User: The target is an antibiotic biosynthesis monooxygenase from Geodermatophilaceae, and the binder is an antibody Fv.

Target: PTATPTATPTATPTATPTAAAEPVTVTAARVVRPERRGAFERWAEEILAVAAAFPGNLGATLLHPGEGSSEYHLVYRFADEASLAAWEASPQRRSALEQLRGMVDEERFVRVAGLDSFSPVRRSRARAGG

Starting design: VH: DVQLQESGPSLVKPSQTLSLTCSVTGDLVSLGEWSWIRKFPGNRLEYMGYVRADDEIYYNPSLKSRISITRDTSKNQYYLDLNSVTTEDTATYYCANGPLSYWGQGTLVTVSA VL: DIVLTQSPATLSVTPGNSVSLSCRASQSVDMVLHWYQQKSHESPRLLIKYAFLRDSGIPSRFRGRGRGTRFRLSINSVETEDFGMYFCQQSAEKPKTFGGGTKLEIK

How does it sit?

Advisor: Numbering runs sequentially along each chain. VH meets target loops at R33, R36 and R101 and a helix at E98 and Q99. VL covers target helices around E46, V50, P91 and Q92. All structures and outcomes here are computed, with no experiment behind them.

User: The first candidate changes VH: R to K at position 52 and G to I at position 98. VH R52 pairs with target E98 but lies against positive R101; VH G98 grazes target Q99.

Advisor: It ranks worse. VH I98 rests against target Q99, but VH K52 loses the salt bridge while staying near target R101, probably leaving repulsion uncompensated. VL Y50 also trades target E46 for Q99.

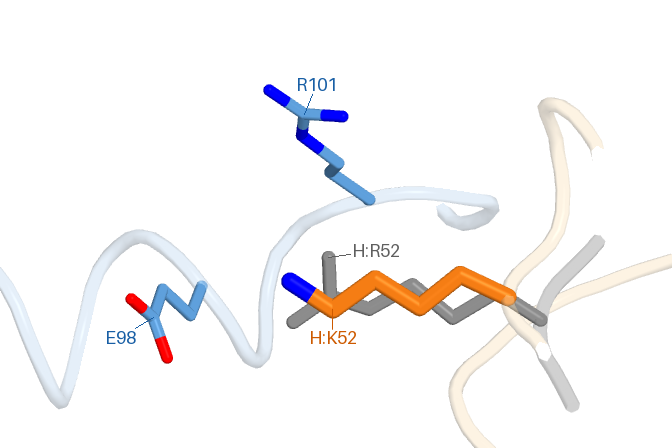
R to K at VH position 52 near target E98 and R101, with old side chains gray, new ones orange and target residues blue. Here and below, any dashes link polar atoms that lie close in one sampled model; the text counts only contacts that most of the models share.

User: At those same VH sites, what about R to D at position 52 and G to L at position 98?

Advisor: The ranking holds about level. VH D52 forms a salt bridge with target R101, and VH L98 finds no lasting contact. Losing the links from VH R52 to target E98 and VL Y50 to target E46 may offset the gain.

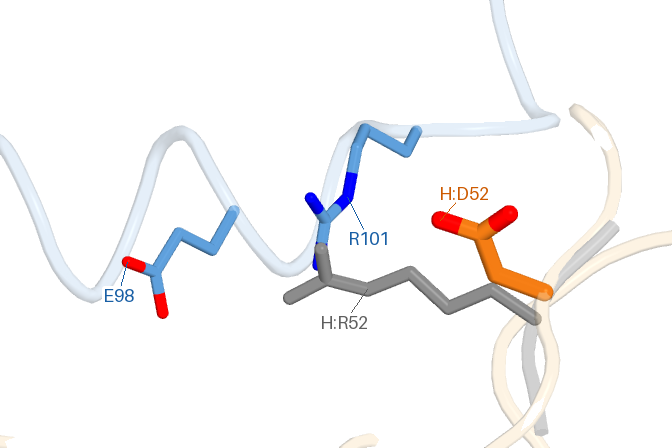
R to D at VH position 52, near target E98 and R101.

User: Next in VH: A to V at position 53, which has no stable contact, again with G to L at position 98.

Advisor: The calculation has no real preference. VH V53 reaches target R101 and G102, apparently adding little, so the start remains the working design.

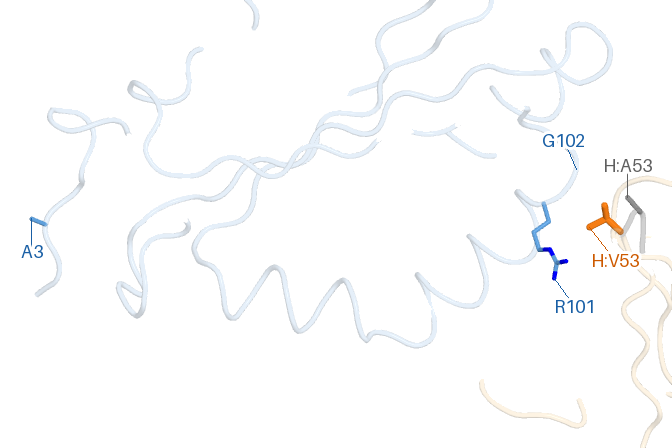
A to V at VH position 53, near target R101 and G102.

User: And in VH, G to S at position 32 with D to L at position 54? The glycine skims target R101, and the aspartate bridges to it.

Advisor: This ranks about the same. VH S32 brushes target R36, R101 and M103, while VH L54 loses the bridge. That pairing may be dispensable, perhaps because VH E56 also serves target R101.

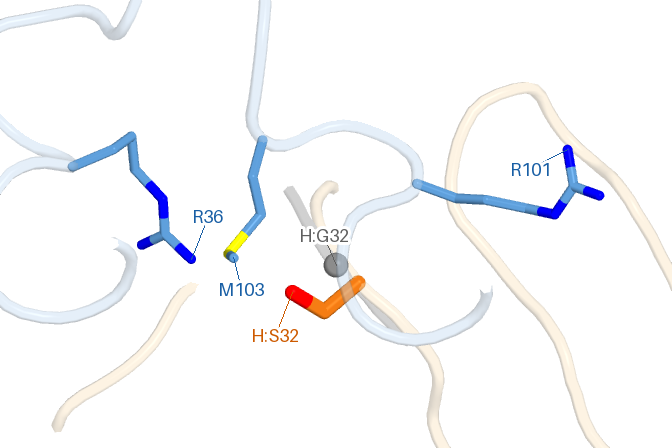
G to S at VH position 32, near target R36, R101 and M103.

User: What about G to E at VH position 98, beside target Q99, with V to L at VL position 32, which touches target P91 and Q92?

Advisor: It ranks far lower, with no reliable placement on the target. The acid might repel target E98, or the leucine might crowd the helix.

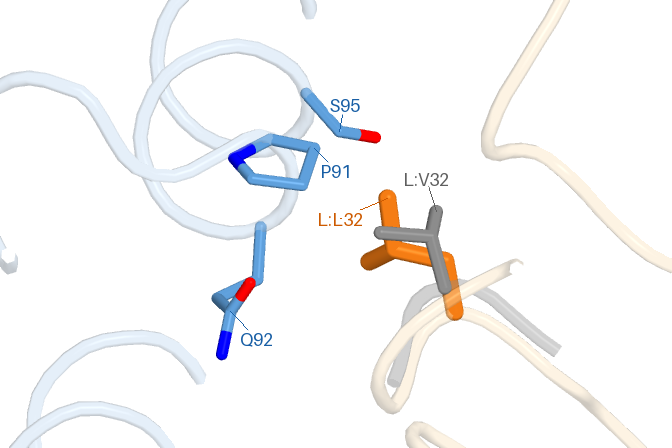
V to L at VL position 32, near target P91, Q92 and S95.

User: Then L to A at VH position 31 and L to P at VL position 53? The first leucine lies against target R33 and R36, the second against target E46 and A49.

Advisor: The calculation strongly disfavors it and cannot settle on a binding mode. Alanine offers less surface and proline may distort the loop; either could be responsible.

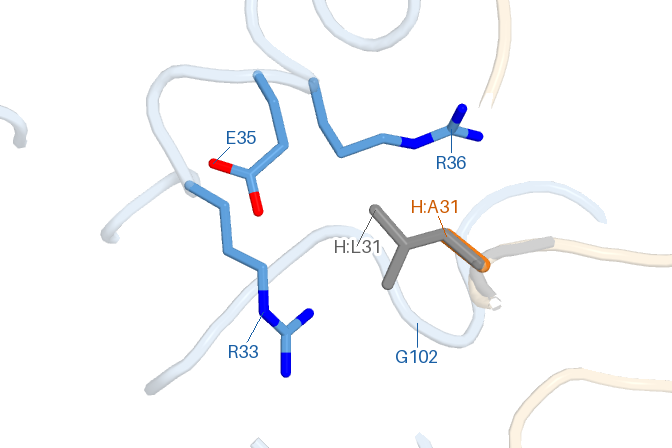
L to A at VH position 31, overlaid on the earlier pose near target R33, E35 and R36.

User: In VH, consider S to R at position 30, which has no persistent contact, and G to A at position 32, which skims target R101.

Advisor: This ranks better and becomes the working design. VH R30 forms a salt bridge with target E35, while VH A32 lightly touches target R36 and R101. The charge pair is a plausible reason, though alanine may also steady the loop.

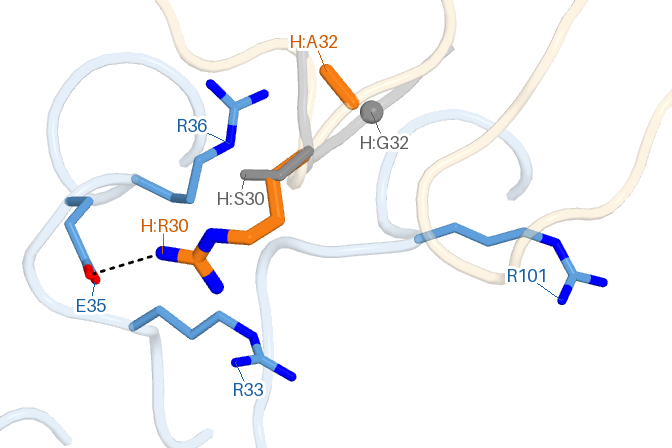
S to R at VH position 30 and G to A at VH position 32, near target E35, R36 and R101.

User: Now P to V at VH position 99 and Y to D at VL position 50. The proline meets target Q99; the tyrosine covers target E46, V50 and Q92, hydrogen-bonding to E46.

Advisor: It underperforms badly in silico, leaving its placement uncertain. I suspect the loss of the broad ring, compounded by an acid near target E46, but the proline change is not isolated.

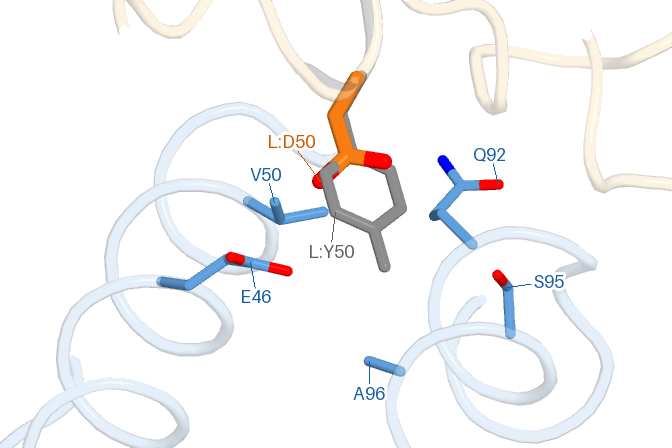
Y to D at VL position 50, overlaid on the earlier pose near target E46, V50 and Q92.

User: What about Y to G at VL position 50, with D to E at VH position 27, whose aspartate pairs with target R36?

Advisor: The ranking falls sharply, and no dependable pose emerges. Glutamate preserves the charge, so the missing ring is the likelier cause.

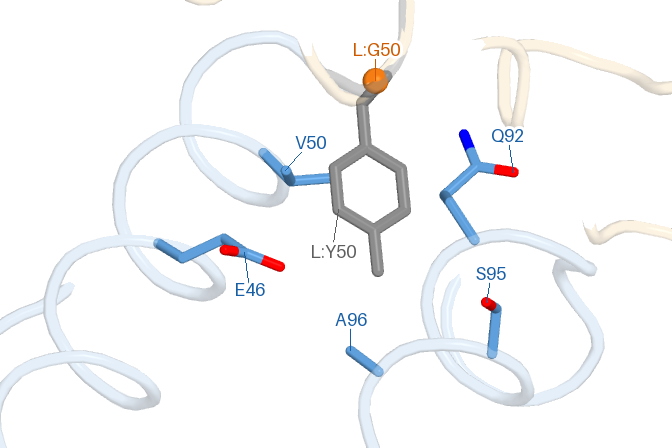
Y to G at VL position 50, overlaid on the earlier pose near target E46, V50 and Q92.

User: Next, L to W at VH position 31 and A to D at VL position 92. The leucine now contacts target R33, E35 and R36; the alanine grazes target R94.

Advisor: It is predicted to diminish binding greatly, with no trustworthy arrangement. Tryptophan may not fit where leucine does, though the aspartate could contribute.

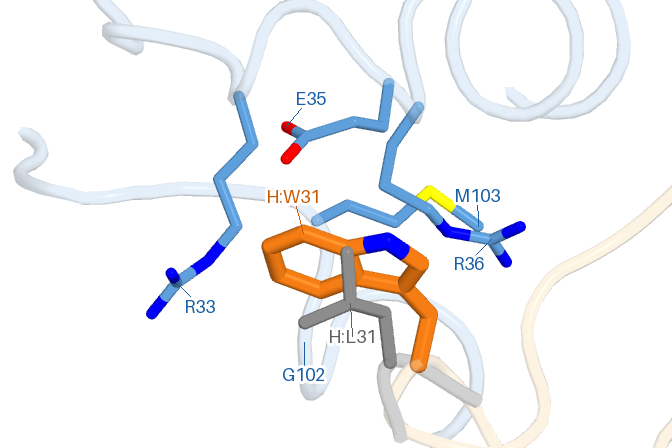
L to W at VH position 31, overlaid on the earlier pose near target R33, E35 and R36.

User: And P to S at VH position 99, against target Q99, with A to V at VL position 92, beside target R94?

Advisor: The ranking is essentially unchanged, so neither is kept. VH S99 holds the contact with target Q99 and adds a backbone hydrogen bond; VL V92 meets target P91. Both sites seem to tolerate modest changes.

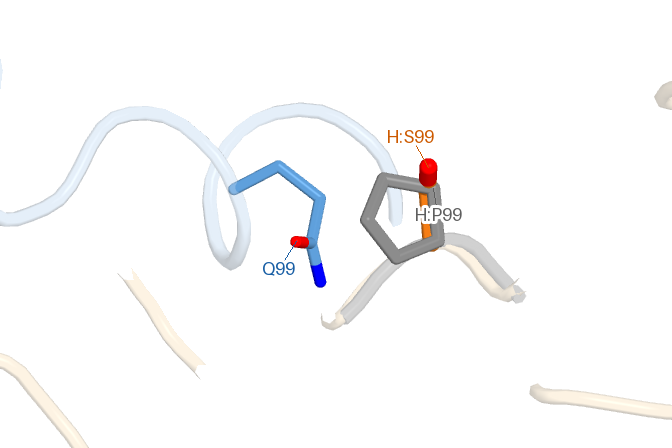
P to S at VH position 99, near target Q99.

User: In VH, take R to D at position 52, still between target E98 and R101, with I to T at position 57, which lacks a regular contact.

Advisor: It outperforms the working design in silico and replaces it. VH D52 bridges to target R101, turning repulsion into attraction, and VH E33 no longer sits so close to target E98. VH T57 makes no lasting contact. The same aspartate appeared in a level result earlier, so its benefit probably depends on the accompanying changes.

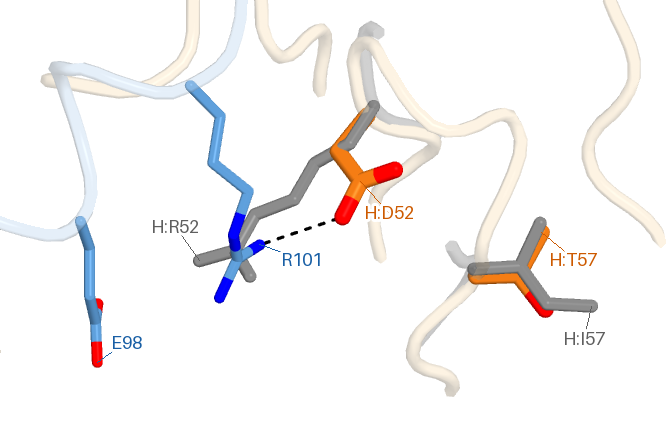
R to D at VH position 52 and I to T at VH position 57, with target E98 and R101.

User: What about L to Q at VH position 31 and L to Y at VL position 53? The former touches target R33, E35, R36 and G102, the latter target E46 and A49.

Advisor: This ranks much worse, and the model cannot place it with confidence. Polar glutamine and bulky tyrosine may each fit less well than leucine.

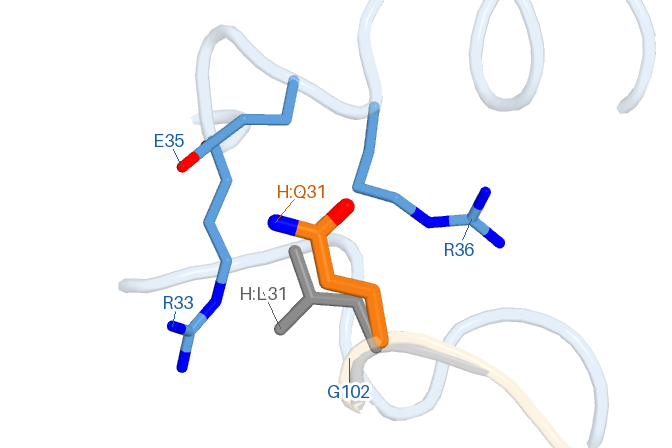
L to Q at VH position 31, overlaid on the earlier pose near target R33, E35 and R36.

User: Then D to G at VH position 55 and V to I at VL position 29? Neither consistently touches the target.

Advisor: It ranks about level and is not kept. Both sites stay out of contact. VH D54 regains a bridge to target R101, without evident benefit.

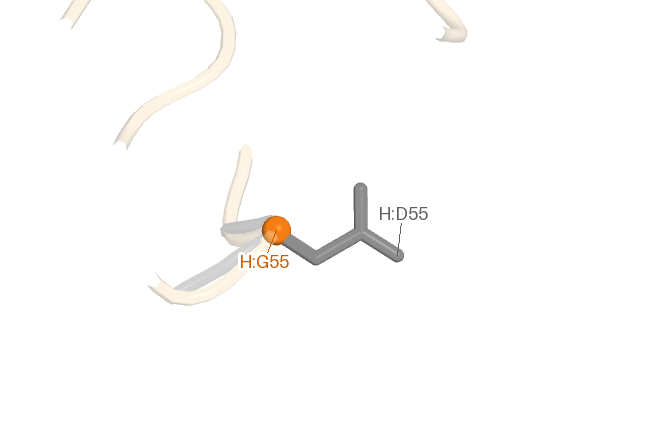
D to G at VH position 55, with no target residue close enough to draw.

User: In VL, how about D to S at position 30, which rests against target P91, and Y to G at position 50, the ring over target E46, V50 and Q92?

Advisor: The calculation heavily disfavors it and finds no convincing pose. Every candidate lacking this tyrosine fares similarly, which suggests an anchor, although each carries another change.

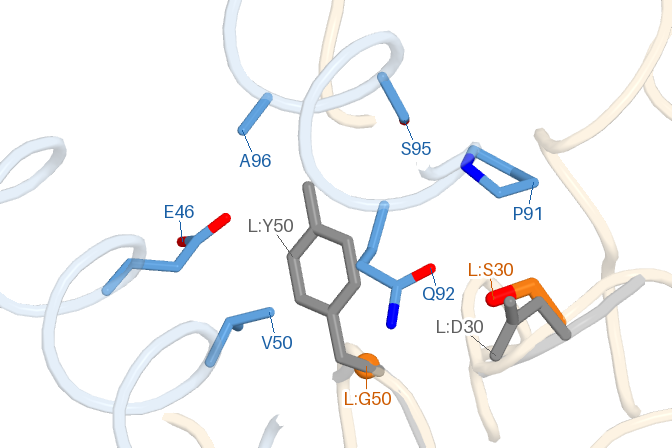
D to S at VL position 30 and Y to G at VL position 50, overlaid on the earlier pose near target E46, V50, P91 and Q92.

User: In VH, what of E to S at position 33, which grazes target E98 and R101, and G to L at position 98, beside target Q99?

Advisor: It ranks higher and is carried forward. VH L98 now lies against target E98, which gains a salt bridge with VL K94, although VL Y50 loses its hydrogen bond to target E46. VH S33 just brushes target R101. Earlier candidates with this leucine ranked level, so removing the acid may let target E98 settle in.

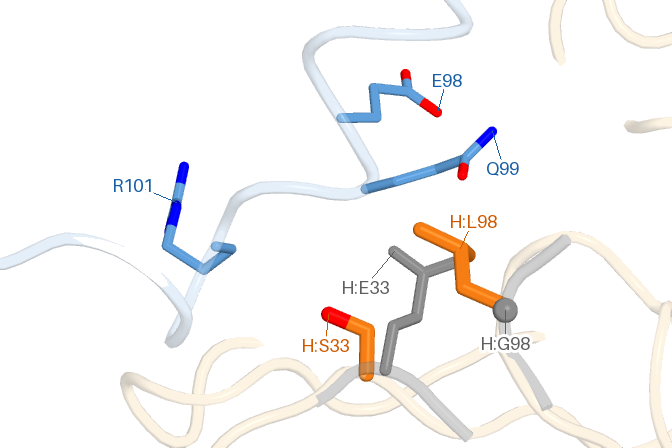
E to S at VH position 33 and G to L at VH position 98, near target E98, Q99 and R101.

User: Which design is best overall?

Advisor: That last one, which ranks far better than the start and has a confidently predicted interface. It carries VH R30, A32, S33, D52, T57 and L98, with VL unchanged.

Final design: VH: DVQLQESGPSLVKPSQTLSLTCSVTGDLVRLASWSWIRKFPGNRLEYMGYVDADDETYYNPSLKSRISITRDTSKNQYYLDLNSVTTEDTATYYCANLPLSYWGQGTLVTVSA VL: DIVLTQSPATLSVTPGNSVSLSCRASQSVDMVLHWYQQKSHESPRLLIKYAFLRDSGIPSRFRGRGRGTRFRLSINSVETEDFGMYFCQQSAEKPKTFGGGTKLEIK

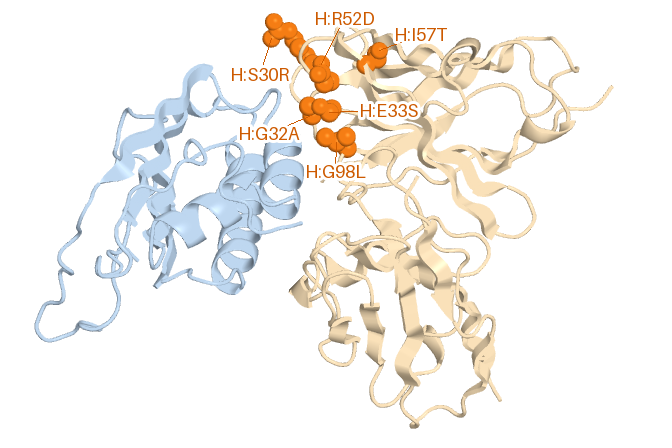
The final complex, with the target pale blue, the binder pale orange and side chains that differ from the start as orange spheres.

User: What does this target want from a binder?

Advisor: The predictions favor matched charges: acids at VH 27 and 52 for target R36 and R101, and lysines at VL 49 and 94 for target E46 and E98. VH R30 may help, but its bridge to target E35 does not persist in the final model.

They also favor close nonpolar contact: leucine at VH 31 against target R33, E35 and R36, tyrosine at VL 50 over target E46, V50 and Q92, valine at VL 32 by target P91, and leucine at VL 53 by target A49. Near target E98, they prefer small, neutral VH S33 together with VH L98.

Since changes always come in pairs, individual effects remain inferences. The predictions argue against acids beside target E98, an unpartnered positive charge beside target R101, and replacing VH L31, VL Y50 or VL L53.